Target, an FCP1 homology domain-containing protein from Betaproteobacteria: MHPILFLDYDGCLHPDDVYCVNGEPVFRTQGAQLFEHAELLAELLEPYPQLKIVLSTSWVRVFDFNRAKGYLPTTLQNRVIGTTYEFCDDAGEWFELSKFDQIMRYVQGHQIQSWLALDDDNNCWPEIFENNLICPYRRIGLGESRVRVELATKLEQLHQNVQ

Starting minibinder: MLSGSERVRIRRRAQFEEVHAYVRRRLRELGLDKQVPEEKFERIFGSMPFKARDPLTILAMVLAVLAGRPGEVVFPLN

Structure prediction before any mutation:
């Protein structure tokens, strides 16, 4: 069973300031670039070749899974095995779910044993799952060294628990 | 005491109902109500990020989808 990182984009891989304009993601923050922290994430994951990624970003809903995945550098794309939005074609109450609820539905439905989430929004995260969340400040993302150290530490802990 | 997830679900349900009522009224005024079954409305609403679920943006997206031009609507991605 592979350890899983649930990956959000906005506020994690770049600042949370992206708009959809004419069907394209457009960044408004001067001096920042889309996915500016994606190579940094790839570097942090390098020691853990068994770790897989599940996309939890709304980009999957707005564009589709293949297009959202395609914005990542190849080294991260190769880790992507799915999305928390795999049920998005069903009518129902899924639009009411928090990001945590969406992740937990995936965890339970796929019987995931070991996982972390990178998400700039900690709203609705129960206390017992706080250790599963790495929560960057949304205006910086992984550019914040405190968050990179936290992610590196939790990745190593996750790796050792799998062993 | 309601969990954080339950509070979010209640808030998002209330938002959905408010937006739905507004959009339906506007669609009836435009003669388009029958072109948007409930399942289609829910799919459009649910495809939008939380910050883009205000009544005017959702109405604009419904109208743009009906016109075959969903790309013309500008909205925040998160």
């Amino acid at each position: 069973m592979h350890p899983i990182l649930f990956l959000d984009y906005d506020g994690c891989l770049h600042p949370d300031d992206v708009y959809c304009v004419n069907g394209e993601p457009v960044f408004r923050t001067q001096g920042a670039q889309l996915f500016e922290h994606a190579e940094l994430l790839a570097e942090l994951l390098e020691p853990y070749p068994q770790l897989k990624i599940v996309l939890s970003t709304s980009w999957v809903r707005v564009f589709d899974f293949n297009r959202a995945k395609g914005y990542l550098p190849t080294t991260l794309q190769n880790r992507v095995i799915g999305t928390t939005y795999e049920f998005c074609d069903d009518a129902g109450e899924w639009f009411e779910l928090s990001k945590f609820d969406q992740i937990m539905r995936y965890v339970q439905g796929h019987q995931i044993q070991s996982w972390l989430a990178l998400d700039d929004d900690n709203n609705c995260w129960p206390e017992i799952f706080e250790n599963n969340l790495i929560c960057p400040y949304r205006r910086i993302g992984l550019g914040e060294s405190r968050v990179r150290v936290e992610l590196a530490t939790k990745l190593e802990q996750l790796h050792q628990n799998v062993q | 005491m309601l969990s954080g997830s339950e509070r979010v679900r209640i808030r998002r349900r209330a938002q959905f109902e408010e937006v739905h009522a507004y959009v339906r009224r506007r669609l009836r005024e435009l003669g388009l109500d029958k072109q948007v079954p409930e399942e289609k409305f829910e799919r459009i609403f649910g495809s939008m990020p939380f910050k883009a679920r205000d009544p005017l943006t959702i109405l604009a997206m419904v109208l743009a989808v009906l016109a075959g031009r969903p790309g013309e609507v500008v909205f925040p991605l998160n």

All structures and effects were computed rather than measured, with each mutation judged by comparing predicted interfaces.

Phe75Leu, made in the starting binder, sharply decreased predicted affinity. In the binder's C-terminal loop, Phe75 had rested against target Cys20 and Val62 and shared a backbone hydrogen bond with Cys20. With leucine, the binder could not be placed reliably, suggesting that a smaller, branched hydrophobe was no substitute for the flat ring. The start remained the baseline.

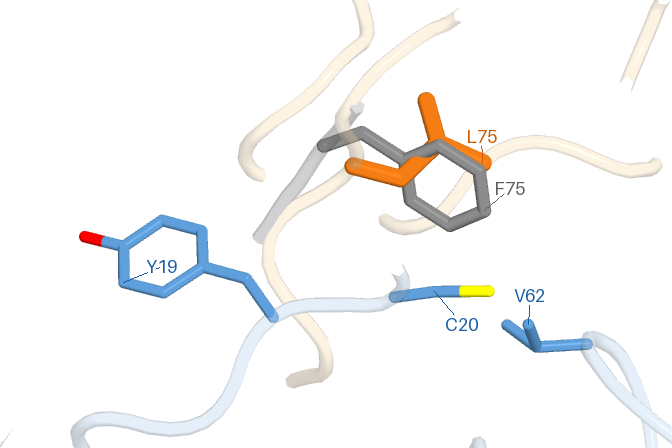
Phe75Leu, with the old side chain in gray, the new one in orange, and target Tyr19, Cys20 and Val62 in blue. In every panel, a dashed line is a polar contact in that particular model; only those that persist from model to model count as bonds in the text.

Asn78Asp was expected to enhance affinity and became the baseline. The binder's terminal asparagine had only grazed target Asp10, Asp16 and Ser58, whereas aspartate formed a hydrogen bond with Ser58, plausibly because a carboxylate is the better acceptor. Elsewhere, binder Arg53 settled against target Phe95, and binder Lys51 was no longer near the like charge of target Arg138.

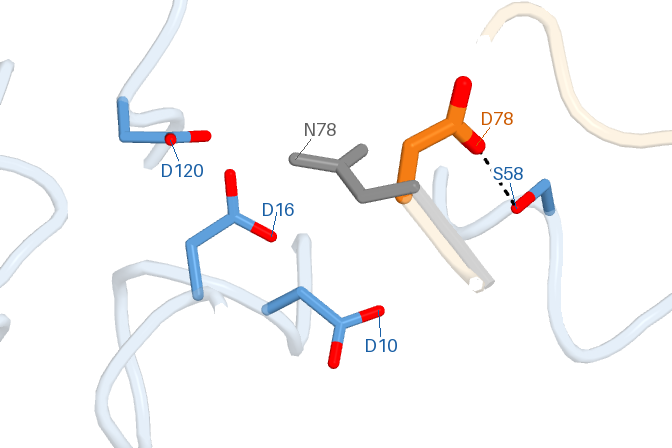
Asn78Asp beside target Asp10, Asp16, Ser58 and Asp120.

With Phe75Asp, the modelled interaction became far weaker, and the mutation was dropped. Again there was no dependable complex to inspect. A short, charged side chain probably suited the nonpolar surface of target Cys20 and Val62 poorly.

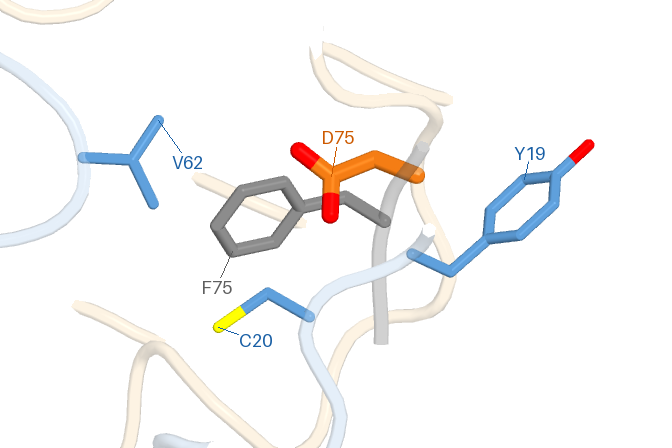
Phe75Asp with target Tyr19, Cys20 and Val62.

Pro49Asn+Phe75Leu was predicted to diminish binding greatly, so neither mutation was kept. Both original loop residues had leaned on target Val62, and without them the binding arrangement was uncertain. Because Phe75Leu alone had already caused a large loss, this design said little about the proline.

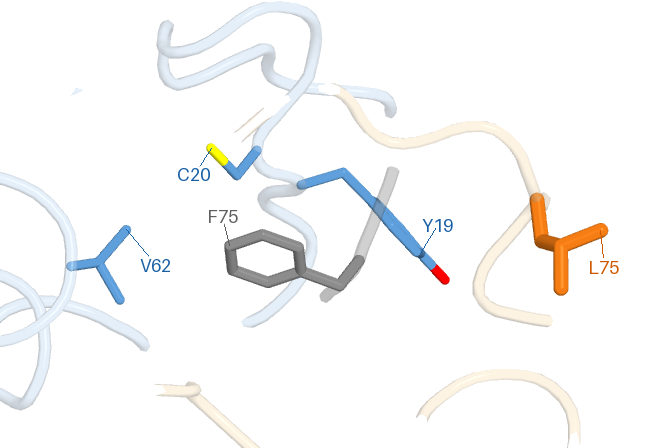
Phe75Leu in the double mutant, overlaid on the earlier design's pose, with target Tyr19, Cys20 and Val62.

Asp78Ala reduced predicted affinity, and the baseline kept its aspartate. Alanine touched target Asp10 but gave up the hydrogen bond to target Ser58, while binder Lys51 again lay near target Arg138. This supported the idea that the polar bond was worth more than a methyl contact.

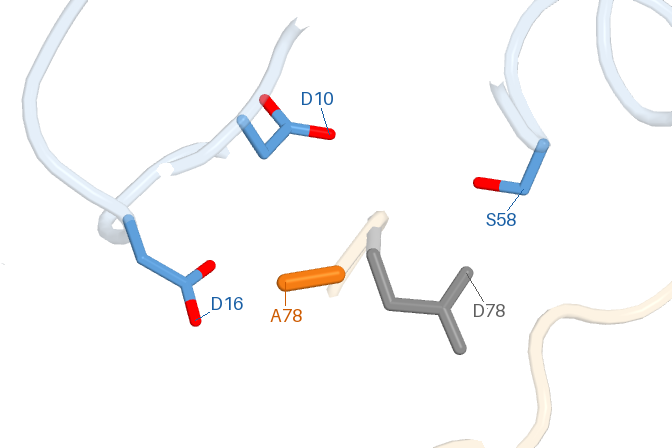
Asp78Ala near target Asp10, Asp16 and Ser58.

Gly71Asp strengthened the modelled interaction and was carried forward. This binder loop position kept its backbone hydrogen bond with target Asn22 and now also nestled against target Asn22 and Gly23. The added surface, and perhaps a less flexible loop, apparently outweighed the loss of packing between binder Arg53 and target Phe95.

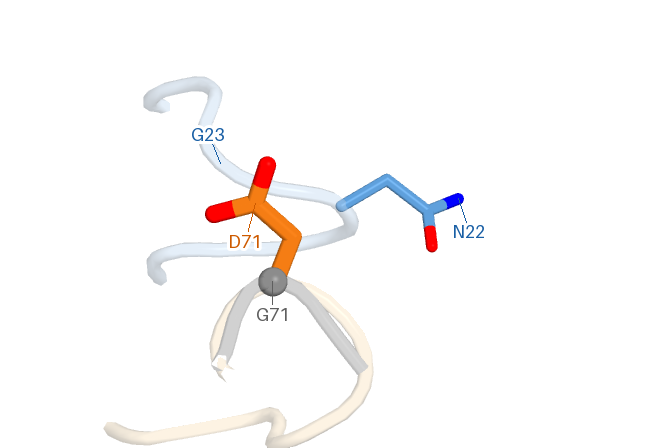
Gly71Asp with target Asn22 and Gly23.

Phe45Tyr left predicted affinity about the same, and the baseline stood. Either ring, projecting from the binder's second helix, lay against target Phe95, and the added hydroxyl found no target partner.

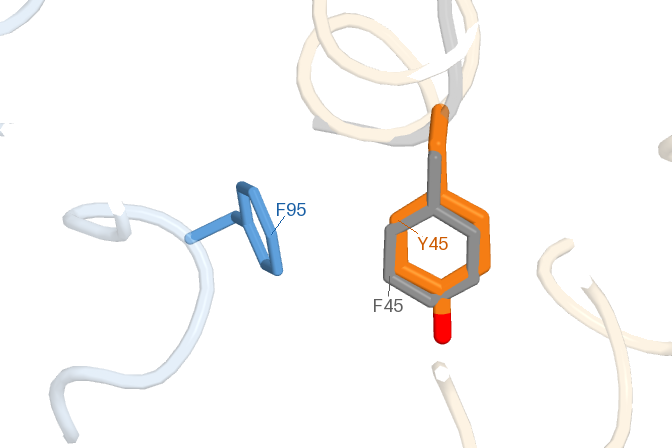
Phe45Tyr next to target Phe95.

Ser5Asn was expected neither to help nor to hurt, and was not adopted. In the baseline, this first-helix serine hydrogen-bonded to target Ser98 and Asp101. Asparagine kept only the Ser98 bond, and binder Arg9 stopped packing against target Glu96, so neither lost contact appeared essential.

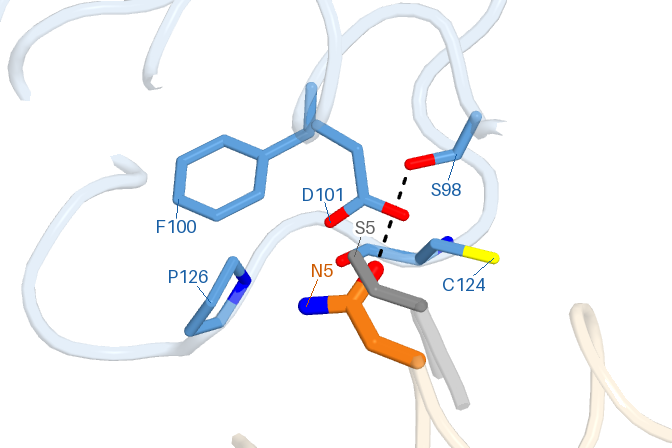
Ser5Asn among target Ser98, Phe100, Asp101, Cys124 and Pro126.

Predicted affinity fell with Gly46Lys, which was discarded. The glycine, in the binder's second helix, had brushed target Arg61, Trp94 and Phe95; lysine made similarly faint contact with target Arg61, Ala91, Gly92 and Phe95. Crowding or repulsion from Arg61 was possible, but the contacts showed no clear cause.

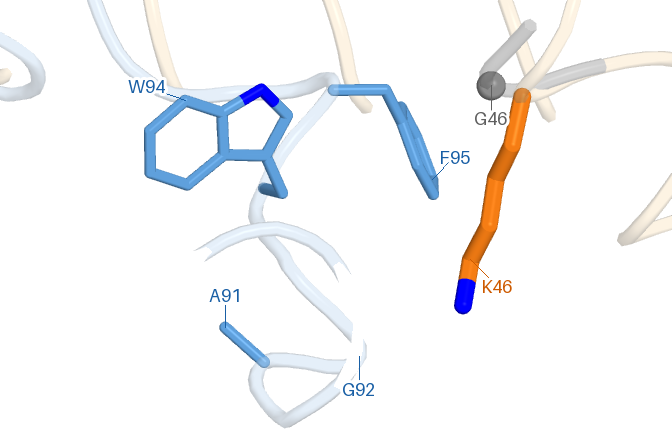
Gly46Lys with target Ala91, Gly92, Trp94 and Phe95.

Ser47Ala made no real difference to predicted binding and was set aside. The second-helix serine had only skimmed target Arg61 and Val62. Alanine sat against Arg61, and binder Arg53 regained its packing with target Phe95, a reminder that added contacts need not bring a gain.

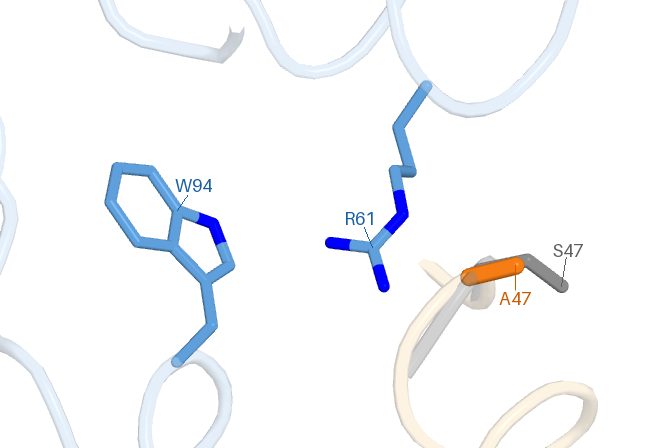
Ser47Ala beside target Arg61 and Trp94.

Phe50Gln was predicted to boost binding and joined the baseline. Neither residue at this binder loop position made lasting contact with the target, so the contacts did not explain the gain. A polar side chain may simply have suited the loop's conformation or exposure better.

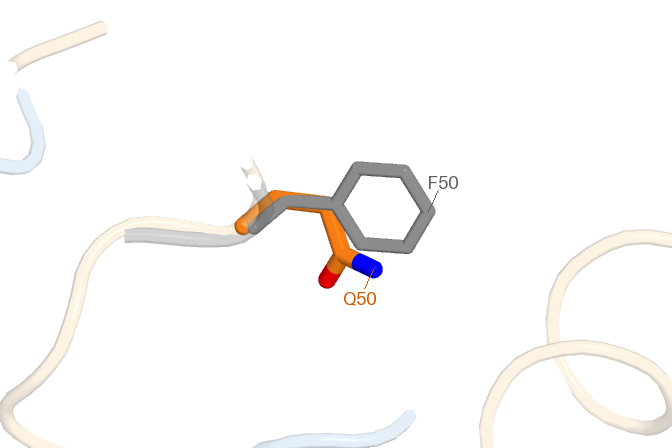
Phe50Gln, with no target residue near enough to be drawn.

Arg9Glu weakened the modelled interaction and was rejected. From the binder's first helix, arginine had lain along target Glu96 and formed a salt bridge with target Asp101. Glutamate touched target Leu97 instead and put a negative charge near Asp101, probably turning attraction into repulsion.

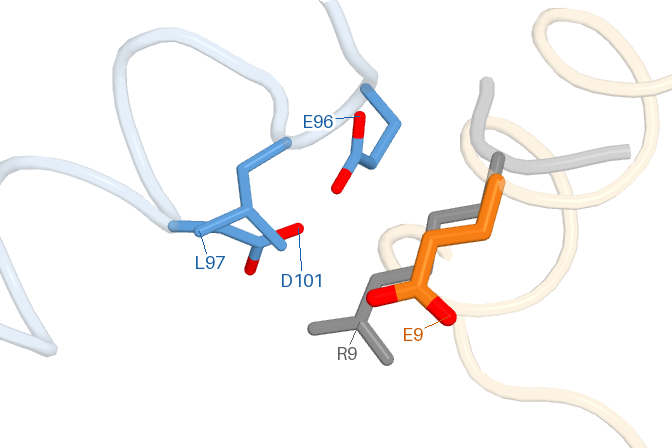
Arg9Glu with target Glu96, Leu97 and Asp101.

Predicted affinity held steady with Gly46Ser, and glycine stayed. Serine made only glancing contact with target Arg61 and Phe95, while binder Val74 picked up a contact with target Tyr19. Taken with the lysine result, this suggested that the position tolerated small, neutral residues better than a long, charged one.

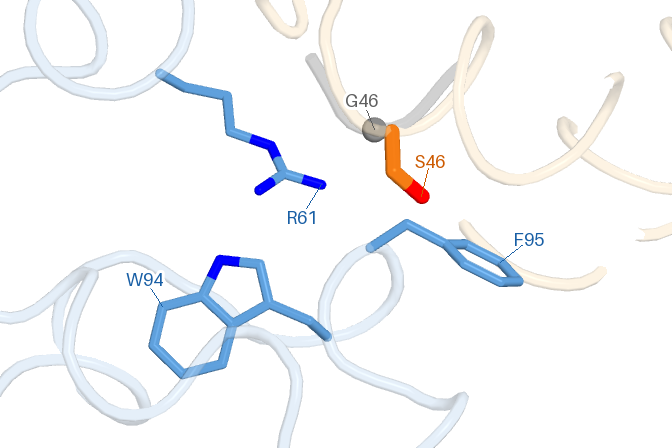
Gly46Ser near target Arg61, Trp94 and Phe95.

Arg13Glu was expected to reduce affinity and was not kept. One helical turn from binder Arg9, this arginine had rested on target Phe95 and Glu96 and formed a salt bridge with the latter. Glutamate still touched Glu96 but set acid against acid. Both charge reversals thus pointed to a need for positive charge on this face of the helix.

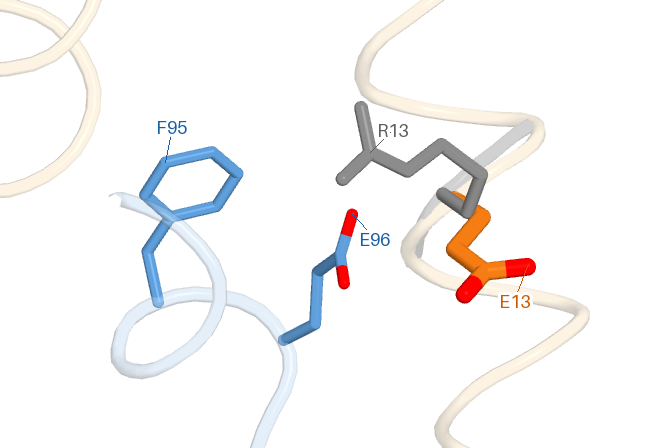
Arg13Glu beside target Phe95 and Glu96.

Glu42Asp left the modelled interaction about as strong as before, so the baseline was unchanged. The second-helix glutamate had scarcely reached target Gly92 and Trp94, and the shorter aspartate made no persistent contact, as befitted a peripheral position. Binder Val74 gained contact with target Tyr19, while binder Arg53 lost its hydrogen bond to the backbone of target Phe95.

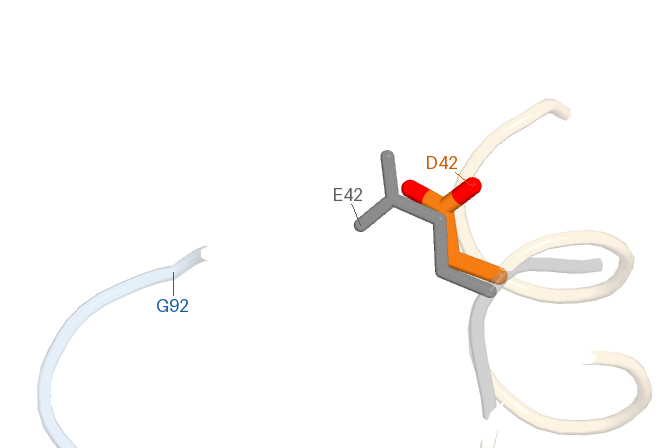
Glu42Asp with target Gly92.

Phe45Tyr+Ser47Arg increased predicted affinity, and both mutations were retained. Tyrosine preserved the ring contact with target Phe95. Arginine only brushed target Arg61 and Val62, much as serine had, and lost a faint contact with target Trp94, so the contacts offered no explanation. Phe45Tyr had been neutral on an earlier baseline, but Ser47Arg was never tested alone, and the gain could be assigned only to the pair.

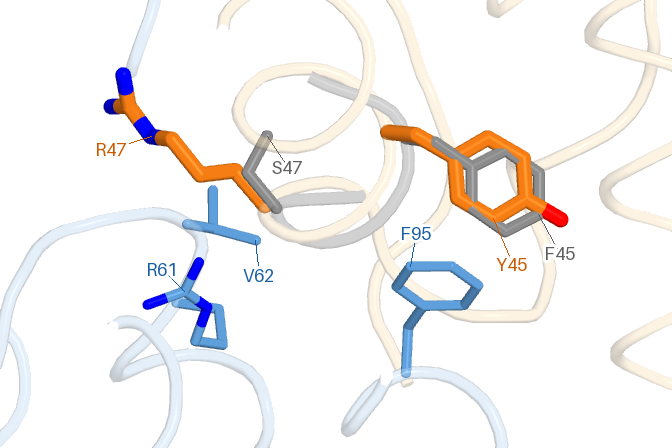
Phe45Tyr+Ser47Arg with target Arg61, Val62 and Phe95.

That design ranked highest in the series. It carried Phe45Tyr+Ser47Arg+Phe50Gln+Gly71Asp+Asn78Asp, had a confidently modelled interface, and was predicted to bind far more strongly than the start.

Its sequence: MLSGSERVRIRRRAQFEEVHAYVRRRLRELGLDKQVPEEKFERIYGRMPQKARDPLTILAMVLAVLAGRPDEVVFPLD

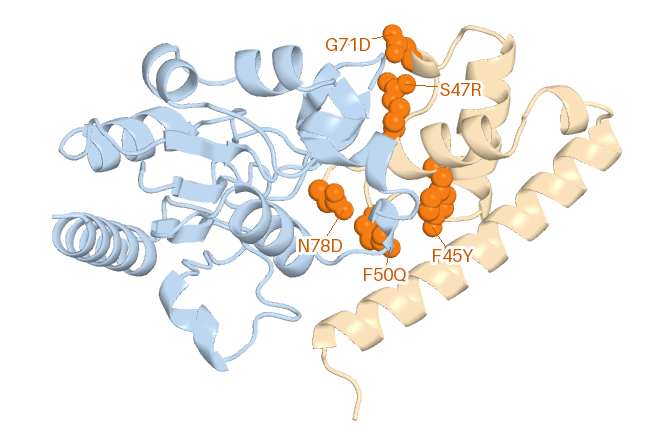
The whole final complex, with the target in pale blue, the binder in pale orange, and side chains that differ from the start as orange spheres.

Overall, the predictions favored a binder whose C-terminal loop ran along the target's strand, with binder residues 71, 75 and 77 making backbone hydrogen bonds to target Asn22, Cys20 and Val18, respectively. Binder Phe75 was the most sensitive position tested, and its aromatic ring appeared necessary against target Cys20 and Val62. Binder Val74, Pro76 and Leu77 added nonpolar contact, the leucine reaching target Trp59, Val62 and Phe63, although none of the three was varied. Aspartate was preferred at binder position 71, against target Asn22 and Gly23, and at position 78, bonded to target Ser58.

On the binder's first helix, the predictions favored arginines at positions 9 and 13, facing the acidic target residues Asp101, Glu96 and, in the final complex, Glu93. Aromatic rings at binder positions 16 and 45 met target Phe95, with either phenylalanine or tyrosine acceptable at 45 and the Tyr45 and Arg47 pairing ranked best. A small residue suited binder position 46, where glycine's backbone ultimately bonded to target Arg61, and glutamine was preferred to phenylalanine at binder position 50. The changes to avoid in the binder, by these predictions, were removing the ring at 75, placing acids at 9 or 13, putting lysine at 46, and giving up the hydrogen-bonding carboxylate at 78.